# Fitting an antibody to a bacterial DUF6883 protein

The surface this antibody covers is mostly loops, with stretches of helix and strand alongside. It belongs to our target, a bacterial DUF6883 domain-containing protein.

Target sequence: MYSIISTQNSCHEPMAFLAQDAIIAEEKLTKYLLVPLPKDDKSKFLARAGYTLDNWQQLEQDLRTQVLTQPAEQIEITRYGQKYAIRACLRGINGVELNILTIWIVANNTTKFVTLVPDQGGNL

Starting antibody variable domains: VH: QVQLQESGPGLVKPSQTLSLTCSFSGFSLTTRSPGVGWIRQPSGKGLEWLAYIFSRDLKSYNPSLKSRLTISKDTSKNQVSLKITSVTAADTAVYFCARLLRGQFDYWGQGTLVTVSS VL: DIQMTQSTSSLSASVGDRVTITCRASQRVSKNLAWYQQKPGKAVKLLIYYADYLQSGVPSRFSGSGSGTDYTLTISSLQQEDFATYFCQQGFTANLTFGQGTKLEIK

The predicted pose of the binder on its target:
């Protein structure tokens, strides 16, 4: 007989505010997020909010103003640095809002954008 | 115009629970919004951060006080509340609420004095 | 936890002086550093955010600088209304911490 007495998730306690000048590499936007891919394609999801290759700078701006401004949840340490997740409601160019989970990595006093996925509301 | 206003009991007896309310206008707690935090200042002393909350119920507490603190929100009323249990004279301070954005407090309330005395 | 140290608790200066207030973090805070002004009996006012950005409505005589663990607030020409206590605050970690404050007294 097993018991589910505690549902506390300690990963919700350690939070941080990531660097405002975090690196969002242009190629993450122009060669990954906004490009149709045979697998892990994000472009159709982002297009629902009006993001395309033609306006990739607006996606970068919106990640900085709508996502980096939110607290980040610490998730795990890796050999590349400390990973953080930011959950946000991203309002796109056409006014459509997307629930997203963004992943960032912090190493050597540098914060870098890793990826984004639709936010399913689950635990990290 | 962003405005925040604290309200509290003024006087609280030792061992009781201190309850504070922050009422704000000029912004709402939406999923993209800034957060709200609480800071206190004992007379003649520095500033001490207590807690903050965001619209997605993302909360953080000062670790030295965490067991005594509870922060909550009422989004429909544009209010954030803070409770501090088991107060002592060390909890006598001016209490501020402030809007939190990118880890910085850009707009502050006027503060409300709370005195813990027998 | 990141400790913020303002080594000078009180500083006297005259109107027109250039004033520098320092703040040291016990760890790197990645320029997530704010400066606040508090006048007696008044709400606290944000002056500088992200180490060196001037908050809207703050006079240009205020400036911030620094990186890593060492940060400064500079008032280029002190005015009578700048008599106040100044606090630094790191916003990098979830446990937000303030410096002890530097009281600026006008001679």
């Amino acid at each position: 007989m097993y018991s589910i007495i505690s549902t506390q998730n300690s990963c919700h306690e350690p939070m941080a505010f990531l660097a405002q000048d975090a690196i969002i590499a242009e190629e993450k936007l122009t060669k990954y997020l906004l490009v149709p891919l045979p697998k892990d394609d994000k472009s159709k999801f982002l297009a629902r909010a009006g993001y395309t290759l033609d306006n990739w700078q607006q996606l970068e701006q919106d990640l900085r103003t709508q996502v980096l401004t939110q607290p980040a949840e610490q998730i795990e340490i890796t050999r590349y640095g400390q990973k953080y997740a930011i959950r946000a409601c991203l309002r796109g160019i056409n006014g459509v809002e997307l629930n997203i989970l963004t992943i960032w990595i912090v190493a050597n006093n540098t914060t870098k954008f890793v990826t984004l996925v639709p936010d399913q509301g689950g635990n990290l | 115009q962003v405005q925040l206003q604290e309200s509290g009991p003024g006087l609280v007896k030792p061992s009781q629970t201190l309850s504070l309310t922050c009422s704000f206008s000029g912004f709402s707690l939406t999923t993209r919004s800034p957060g709200v935090g609480w800071i206190r200042q004992p007379s003649g002393k520095g500033l001490e951060w207590l807690a903050y909350i965001f619209s997605r119920d993302l909360k953080s507490y000062n670790p030295s006080l965490k067991s005594r603190l509870t922060i909550s929100k009422d989004t429909s009323k544009n209010q954030v509340s803070l409770k501090i249990t088991s107060v002592t004279a060390a909890d006598t301070a001016v209490y501020f609420c402030a809007r939190l954005l990118r880890g910085q407090f850009d707009y502050w309330g006027q503060g409300t004095l709370v005195t813990v005395s027998s | 936890d990141i400790q913020m140290t303002q080594s000078t608790s009180s500083l006297s200066a005259s109107v027109g002086d250039r004033v520098t207030i320092t703040c040291r973090a016990s760890q790197r805070v990645s320029k997530n550093l704010a400066w606040y002004q508090q006048k007696p009996g008044k709400a606290v006012k944000l002056l500088i955010y992200y180490a060196d950005y001037l908050q809207s409505g703050v006079p240009s005589r205020f400036s911030g600088s620094g990186s890593g663990t060492d940060y400064t607030l500079t008032i280029s020409s002190l005015q009578q209304e700048d008599f106040a206590t100044y606090f630094c605050q790191q916003g990098f970690t979830a446990n937000l911490t303030f410096g002890q404050g530097t009281k600026l007294e006008i001679k």

All structures and binding outcomes here are computed, not measured. Antibody residues carry H: (heavy) or L: (light) and are numbered sequentially along each chain; target residues have no prefix. Each mutant is built on, and compared with, the best design so far.

## The second loops and CDR-H1

Q: Is it true that L:Tyr53→Arg binds more poorly than the starting design?

A: No, predicted binding is comparable, and the starting design stays. This CDR-L2 tyrosine only grazes Gln20, and arginine finds no lasting partner, so the position seems to contribute little.

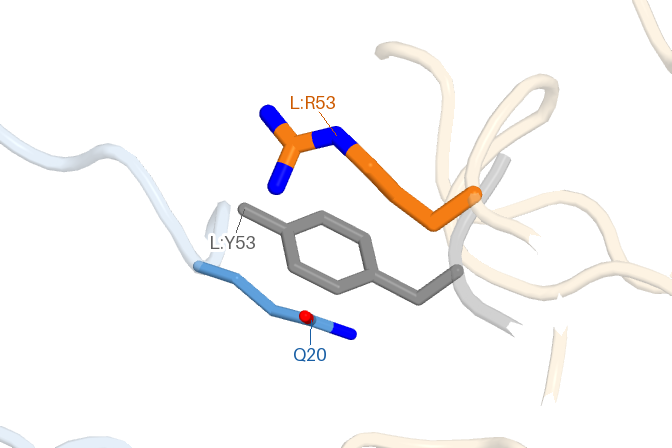
L:Tyr53→Arg near Gln20, with the old side chain gray, the new one orange and target residues blue. Each close-up shows one of several predicted models, with close polar atoms joined by dashes; the text counts only contacts that most of the models share.

Q: Would H:Ser60→Tyr compromise the antibody's hold?

A: Yes, severely in the prediction. The CDR-H2 serine brushes Met15, while the mutant cannot be placed reliably on the target. There may be no room for a ring.

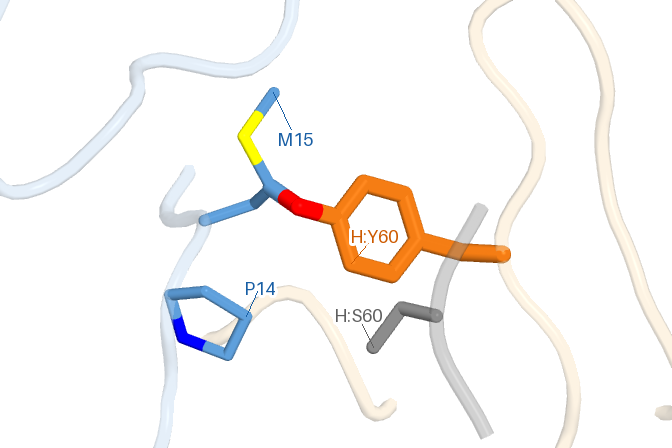
H:Ser60→Tyr beside Pro14 and Met15.

Q: What does H:Arg32→Ser do to affinity?

A: It raises predicted affinity and is kept. The CDR-H1 arginine lies against Gln66, Cys89 and Arg91, hydrogen-bonds through its backbone to Gln70 and forms a salt bridge with Glu97. Serine makes no persistent contact here. A positive charge near Arg91 disappears, but so do attractive interactions, leaving the gain without a clear explanation.

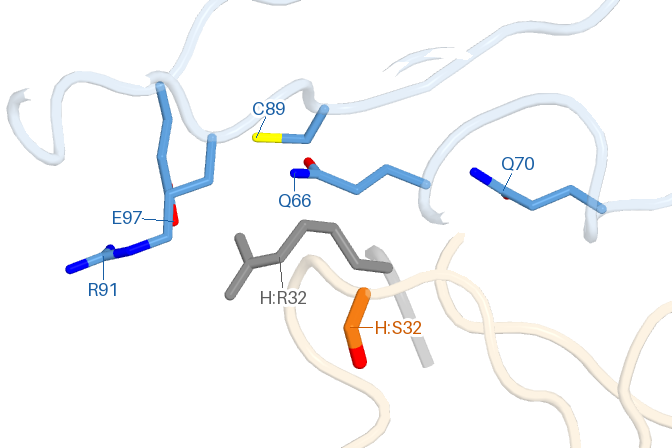
H:Arg32→Ser with Gln66, Gln70, Cys89, Arg91 and Glu97.

## Around Phe17 and Asn109

Q: A colleague suspects H:Tyr52→Thr weakens binding. Does it?

A: Yes, predicted binding falls sharply. The CDR-H2 tyrosine rests against Phe17, and with threonine no convincing complex emerges. A short side chain probably cannot replace that aromatic contact.

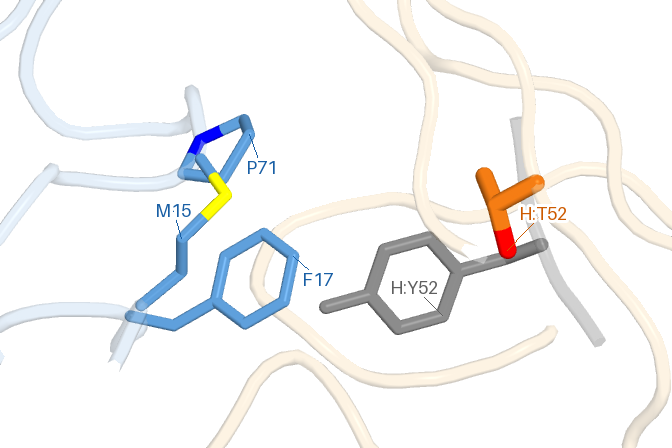
H:Tyr52→Thr among Met15, Phe17 and Pro71.

Q: Would H:Tyr52→Gly + L:Gly91→Arg loosen the grip?

A: Yes, the modelled grip is far weaker, with no dependable binding geometry. One mutation strips the ring from beside Phe17; the other adds bulk and charge where a CDR-L3 glycine just reaches that same residue. Either could be responsible.

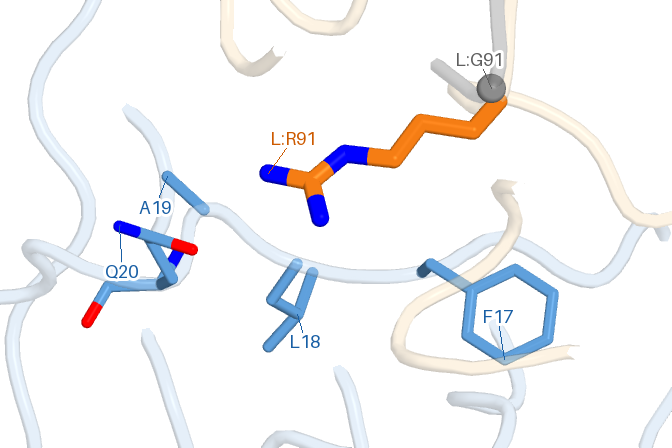
L:Gly91→Arg with Phe17, Leu18, Ala19 and Gln20.

Q: How does L:Arg28→His affect affinity?

A: Computed affinity is about the same, so arginine stays. At this CDR-L1 position both residues touch and hydrogen-bond to Asn109, suggesting that either polar side chain can do the job.

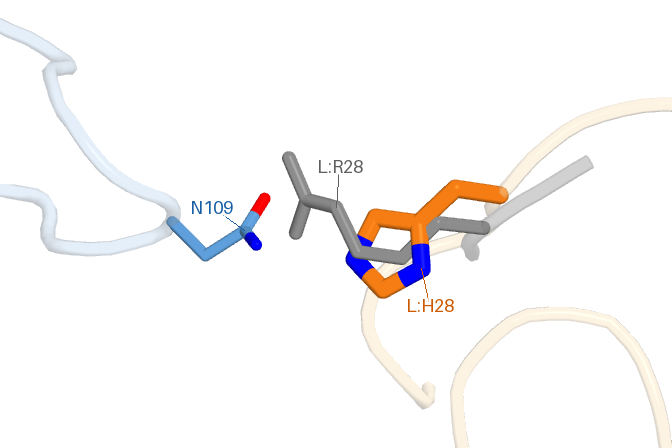
L:Arg28→His beside Asn109.

Q: Does H:Phe54→Thr + L:Arg28→Ser bind more poorly than the best design so far?

A: Yes, it is predicted to bind far more poorly, and its placement is uncertain. The CDR-H2 phenylalanine nestles against Phe17, Gln70 and Pro71, while the arginine engages Asn109. Losing the ring's packing is a plausible cause, but neither mutation is tested alone.

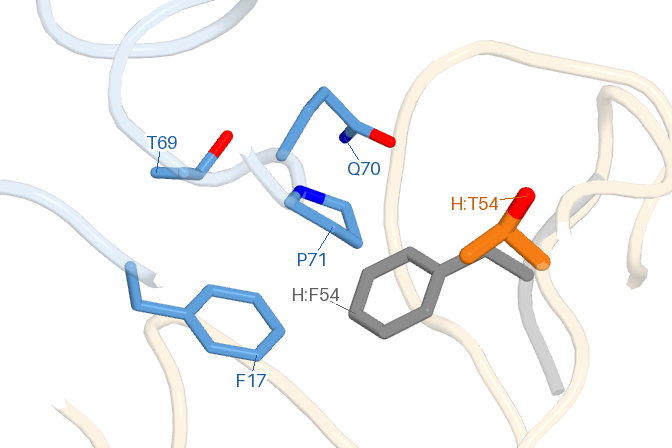
H:Phe54→Thr with Phe17, Thr69, Gln70 and Pro71.

## CDR-H2 and the light-chain loops

Q: Is H:Arg56→Asn likely to compromise the hold?

A: Yes, the predicted loss is large, and no trustworthy arrangement is found. In the best design so far, this CDR-H2 arginine only skims Arg87, which does not explain the result. Its salt bridge to Asp119 in the starting model hints that charge matters.

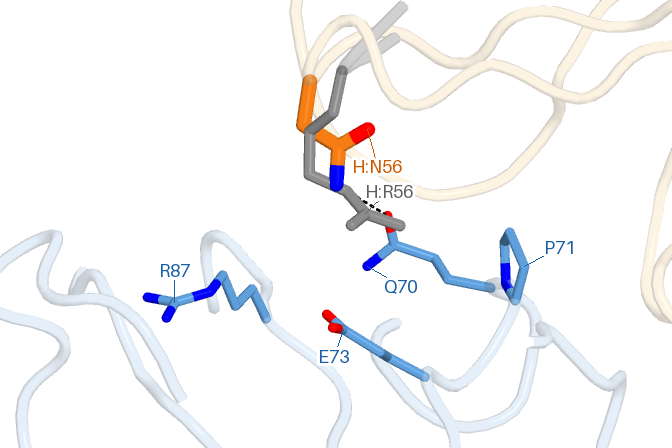
H:Arg56→Asn with Gln70, Pro71, Glu73 and Arg87.

Q: What happens to affinity with L:Gly91→Thr?

A: Predicted affinity drops. Threonine, like glycine, makes only glancing contact with Phe17, but L:Asn32 loses its hydrogen bond to the Phe17 backbone. The branched side chain may disturb the neighboring fit.

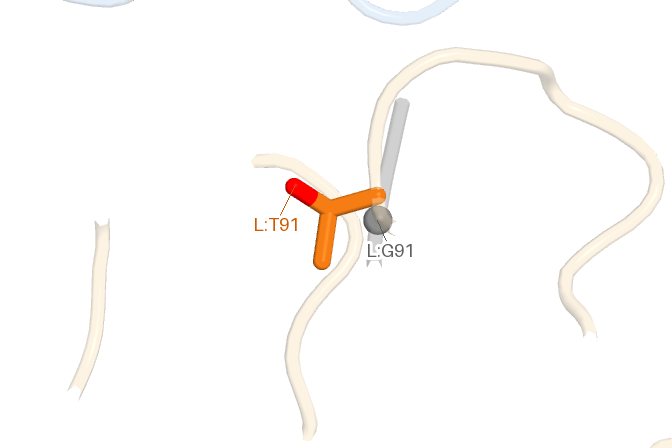
L:Gly91→Thr, with no target residue close enough to be drawn.

Q: Is it true that L:Gly91→Glu weakens binding?

A: Yes, drastically in the prediction. Glycine sits at the fringe of Phe17, whereas the glutamate mutant has no well-defined position on the target. Together with the threonine and arginine mutants, this suggests a shortage of space, whatever the charge.

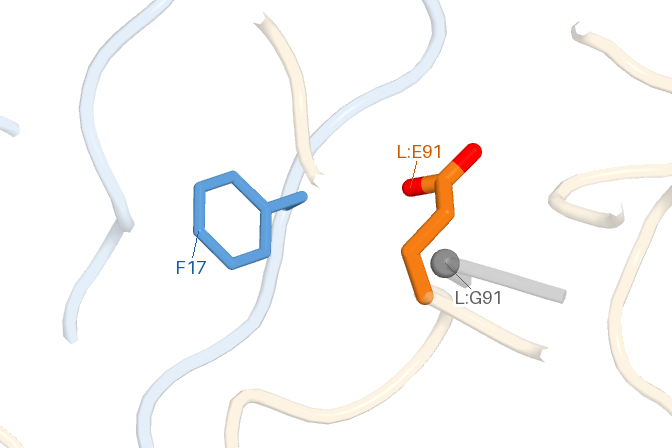
L:Gly91→Glu beside Phe17.

Q: Would L:Asp52→Ser + L:Ala94→Gly undermine the hold?

A: Unlikely; the hold is predicted to tighten, and both mutations carry forward. Neither residue at L:52, in CDR-L2, steadily contacts the target. In CDR-L3, glycine gives up alanine's packing against Met15 but keeps the hydrogen bond between their backbones. Elsewhere, H:Ser32 gains contact with Gln66. The credit cannot be assigned to either mutation.

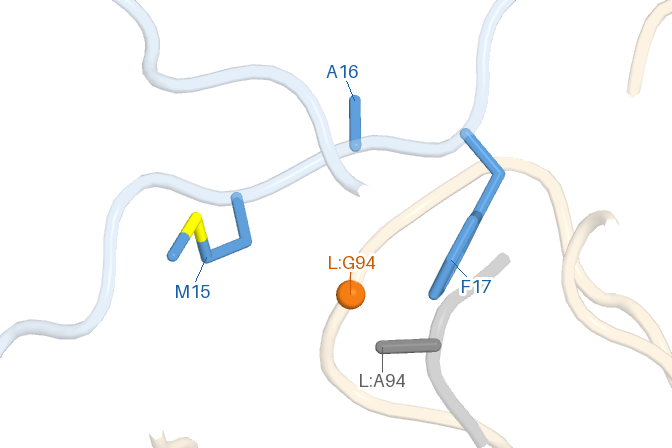
L:Ala94→Gly with Met15, Ala16 and Phe17.

## Around Gln66 and Thr69

Q: What does H:Ser32→Lys + H:Leu101→Phe do to affinity?

A: It leaves predicted affinity about level, and neither mutation is kept. By now, serine hydrogen-bonds to the Cys89 backbone. Lysine trades that for packing against Arg91 and a salt bridge with Glu97, retaining the Gln66 and Gln70 contacts. In CDR-H3, phenylalanine leans on Thr69 as leucine does. The mutations could be neutral or could offset each other.

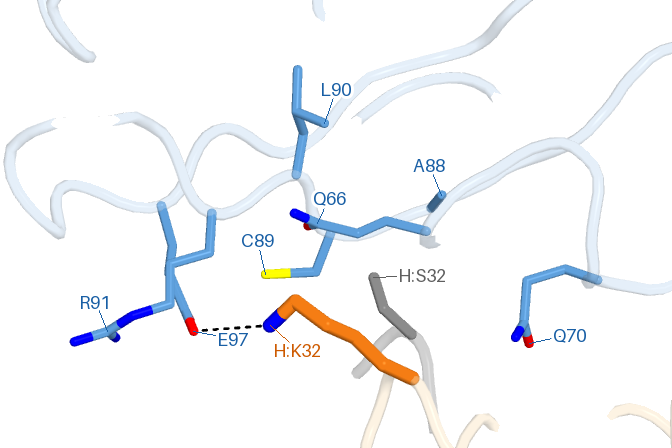
H:Ser32→Lys with target residues including Gln66, Gln70, Cys89, Arg91 and Glu97.

Q: Should we expect poorer binding from H:Ser33→Gly?

A: No, modelled binding is stronger, and glycine is adopted. Serine's backbone hydrogen-bonds to Gln70; glycine's instead bonds to Thr69 and the backbone of Gln66. Its flexibility may let CDR-H1 settle against the helix. H:Ser32 gains contact with Ala88 and L:Tyr49 with Gln20, although the H:Thr31 contact with Cys89 and the L:Asn32 bond to Phe17 are lost.

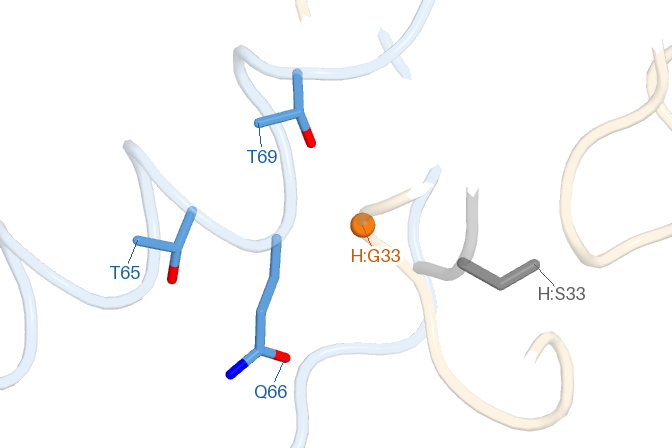
H:Ser33→Gly with Thr65, Gln66 and Thr69.

Q: Would H:Arg102→Ser compromise the grip?

A: Unlikely; the computed grip tightens, and serine is kept. This CDR-H3 position stops packing against Thr69 but retains their backbone hydrogen bond and its Gln20 contact. H:Tyr52 now reaches Pro71, and L:Asn32 regains its bond to Phe17. A smaller side chain may let the surrounding loops seat better.

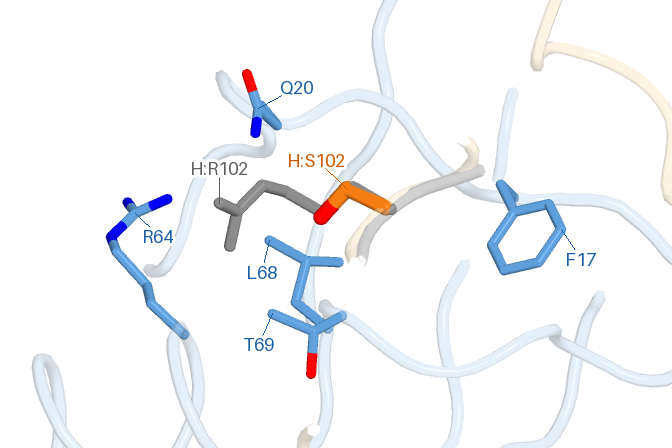
H:Arg102→Ser with Phe17, Gln20, Arg64, Leu68 and Thr69.

## The whole interface

The best design overall carries H:Arg32→Ser + H:Ser33→Gly + H:Arg102→Ser + L:Asp52→Ser + L:Ala94→Gly. It is predicted to bind far better than the start, and its interface is modelled with confidence.

Final sequences: VH: QVQLQESGPGLVKPSQTLSLTCSFSGFSLTTSGPGVGWIRQPSGKGLEWLAYIFSRDLKSYNPSLKSRLTISKDTSKNQVSLKITSVTAADTAVYFCARLLSGQFDYWGQGTLVTVSS VL: DIQMTQSTSSLSASVGDRVTITCRASQRVSKNLAWYQQKPGKAVKLLIYYASYLQSGVPSRFSGSGSGTDYTLTISSLQQEDFATYFCQQGFTGNLTFGQGTKLEIK

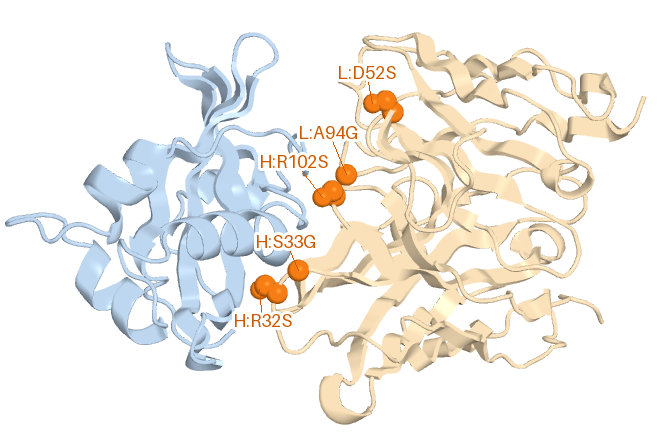
The final complex, with the target pale blue, the antibody pale orange and side chains that differ from the start as orange spheres.

## What this target wants

The predictions favor a hydrophobic cradle for Phe17 and Pro71: aromatic rings at H:52 and H:54, supported by leucines at H:58, H:100 and L:96. The evidence is most direct for H:Tyr52. They also favor arginine at H:56, which in the final model pairs with Asp119 and hydrogen-bonds to Asn99.

Where the antibody meets the target's backbone, small residues do well: H:Ser32 at Cys89, H:Gly33 at Gln66 and H:Ser102 at Thr69. L:Gly94 at Met15 fits that pattern, though it is tested only alongside L:Ser52.

The predictions argue against shrinking the CDR-H2 aromatics, replacing H:Arg56 with asparagine, putting a bulky ring at H:60 or adding a side chain at L:Gly91.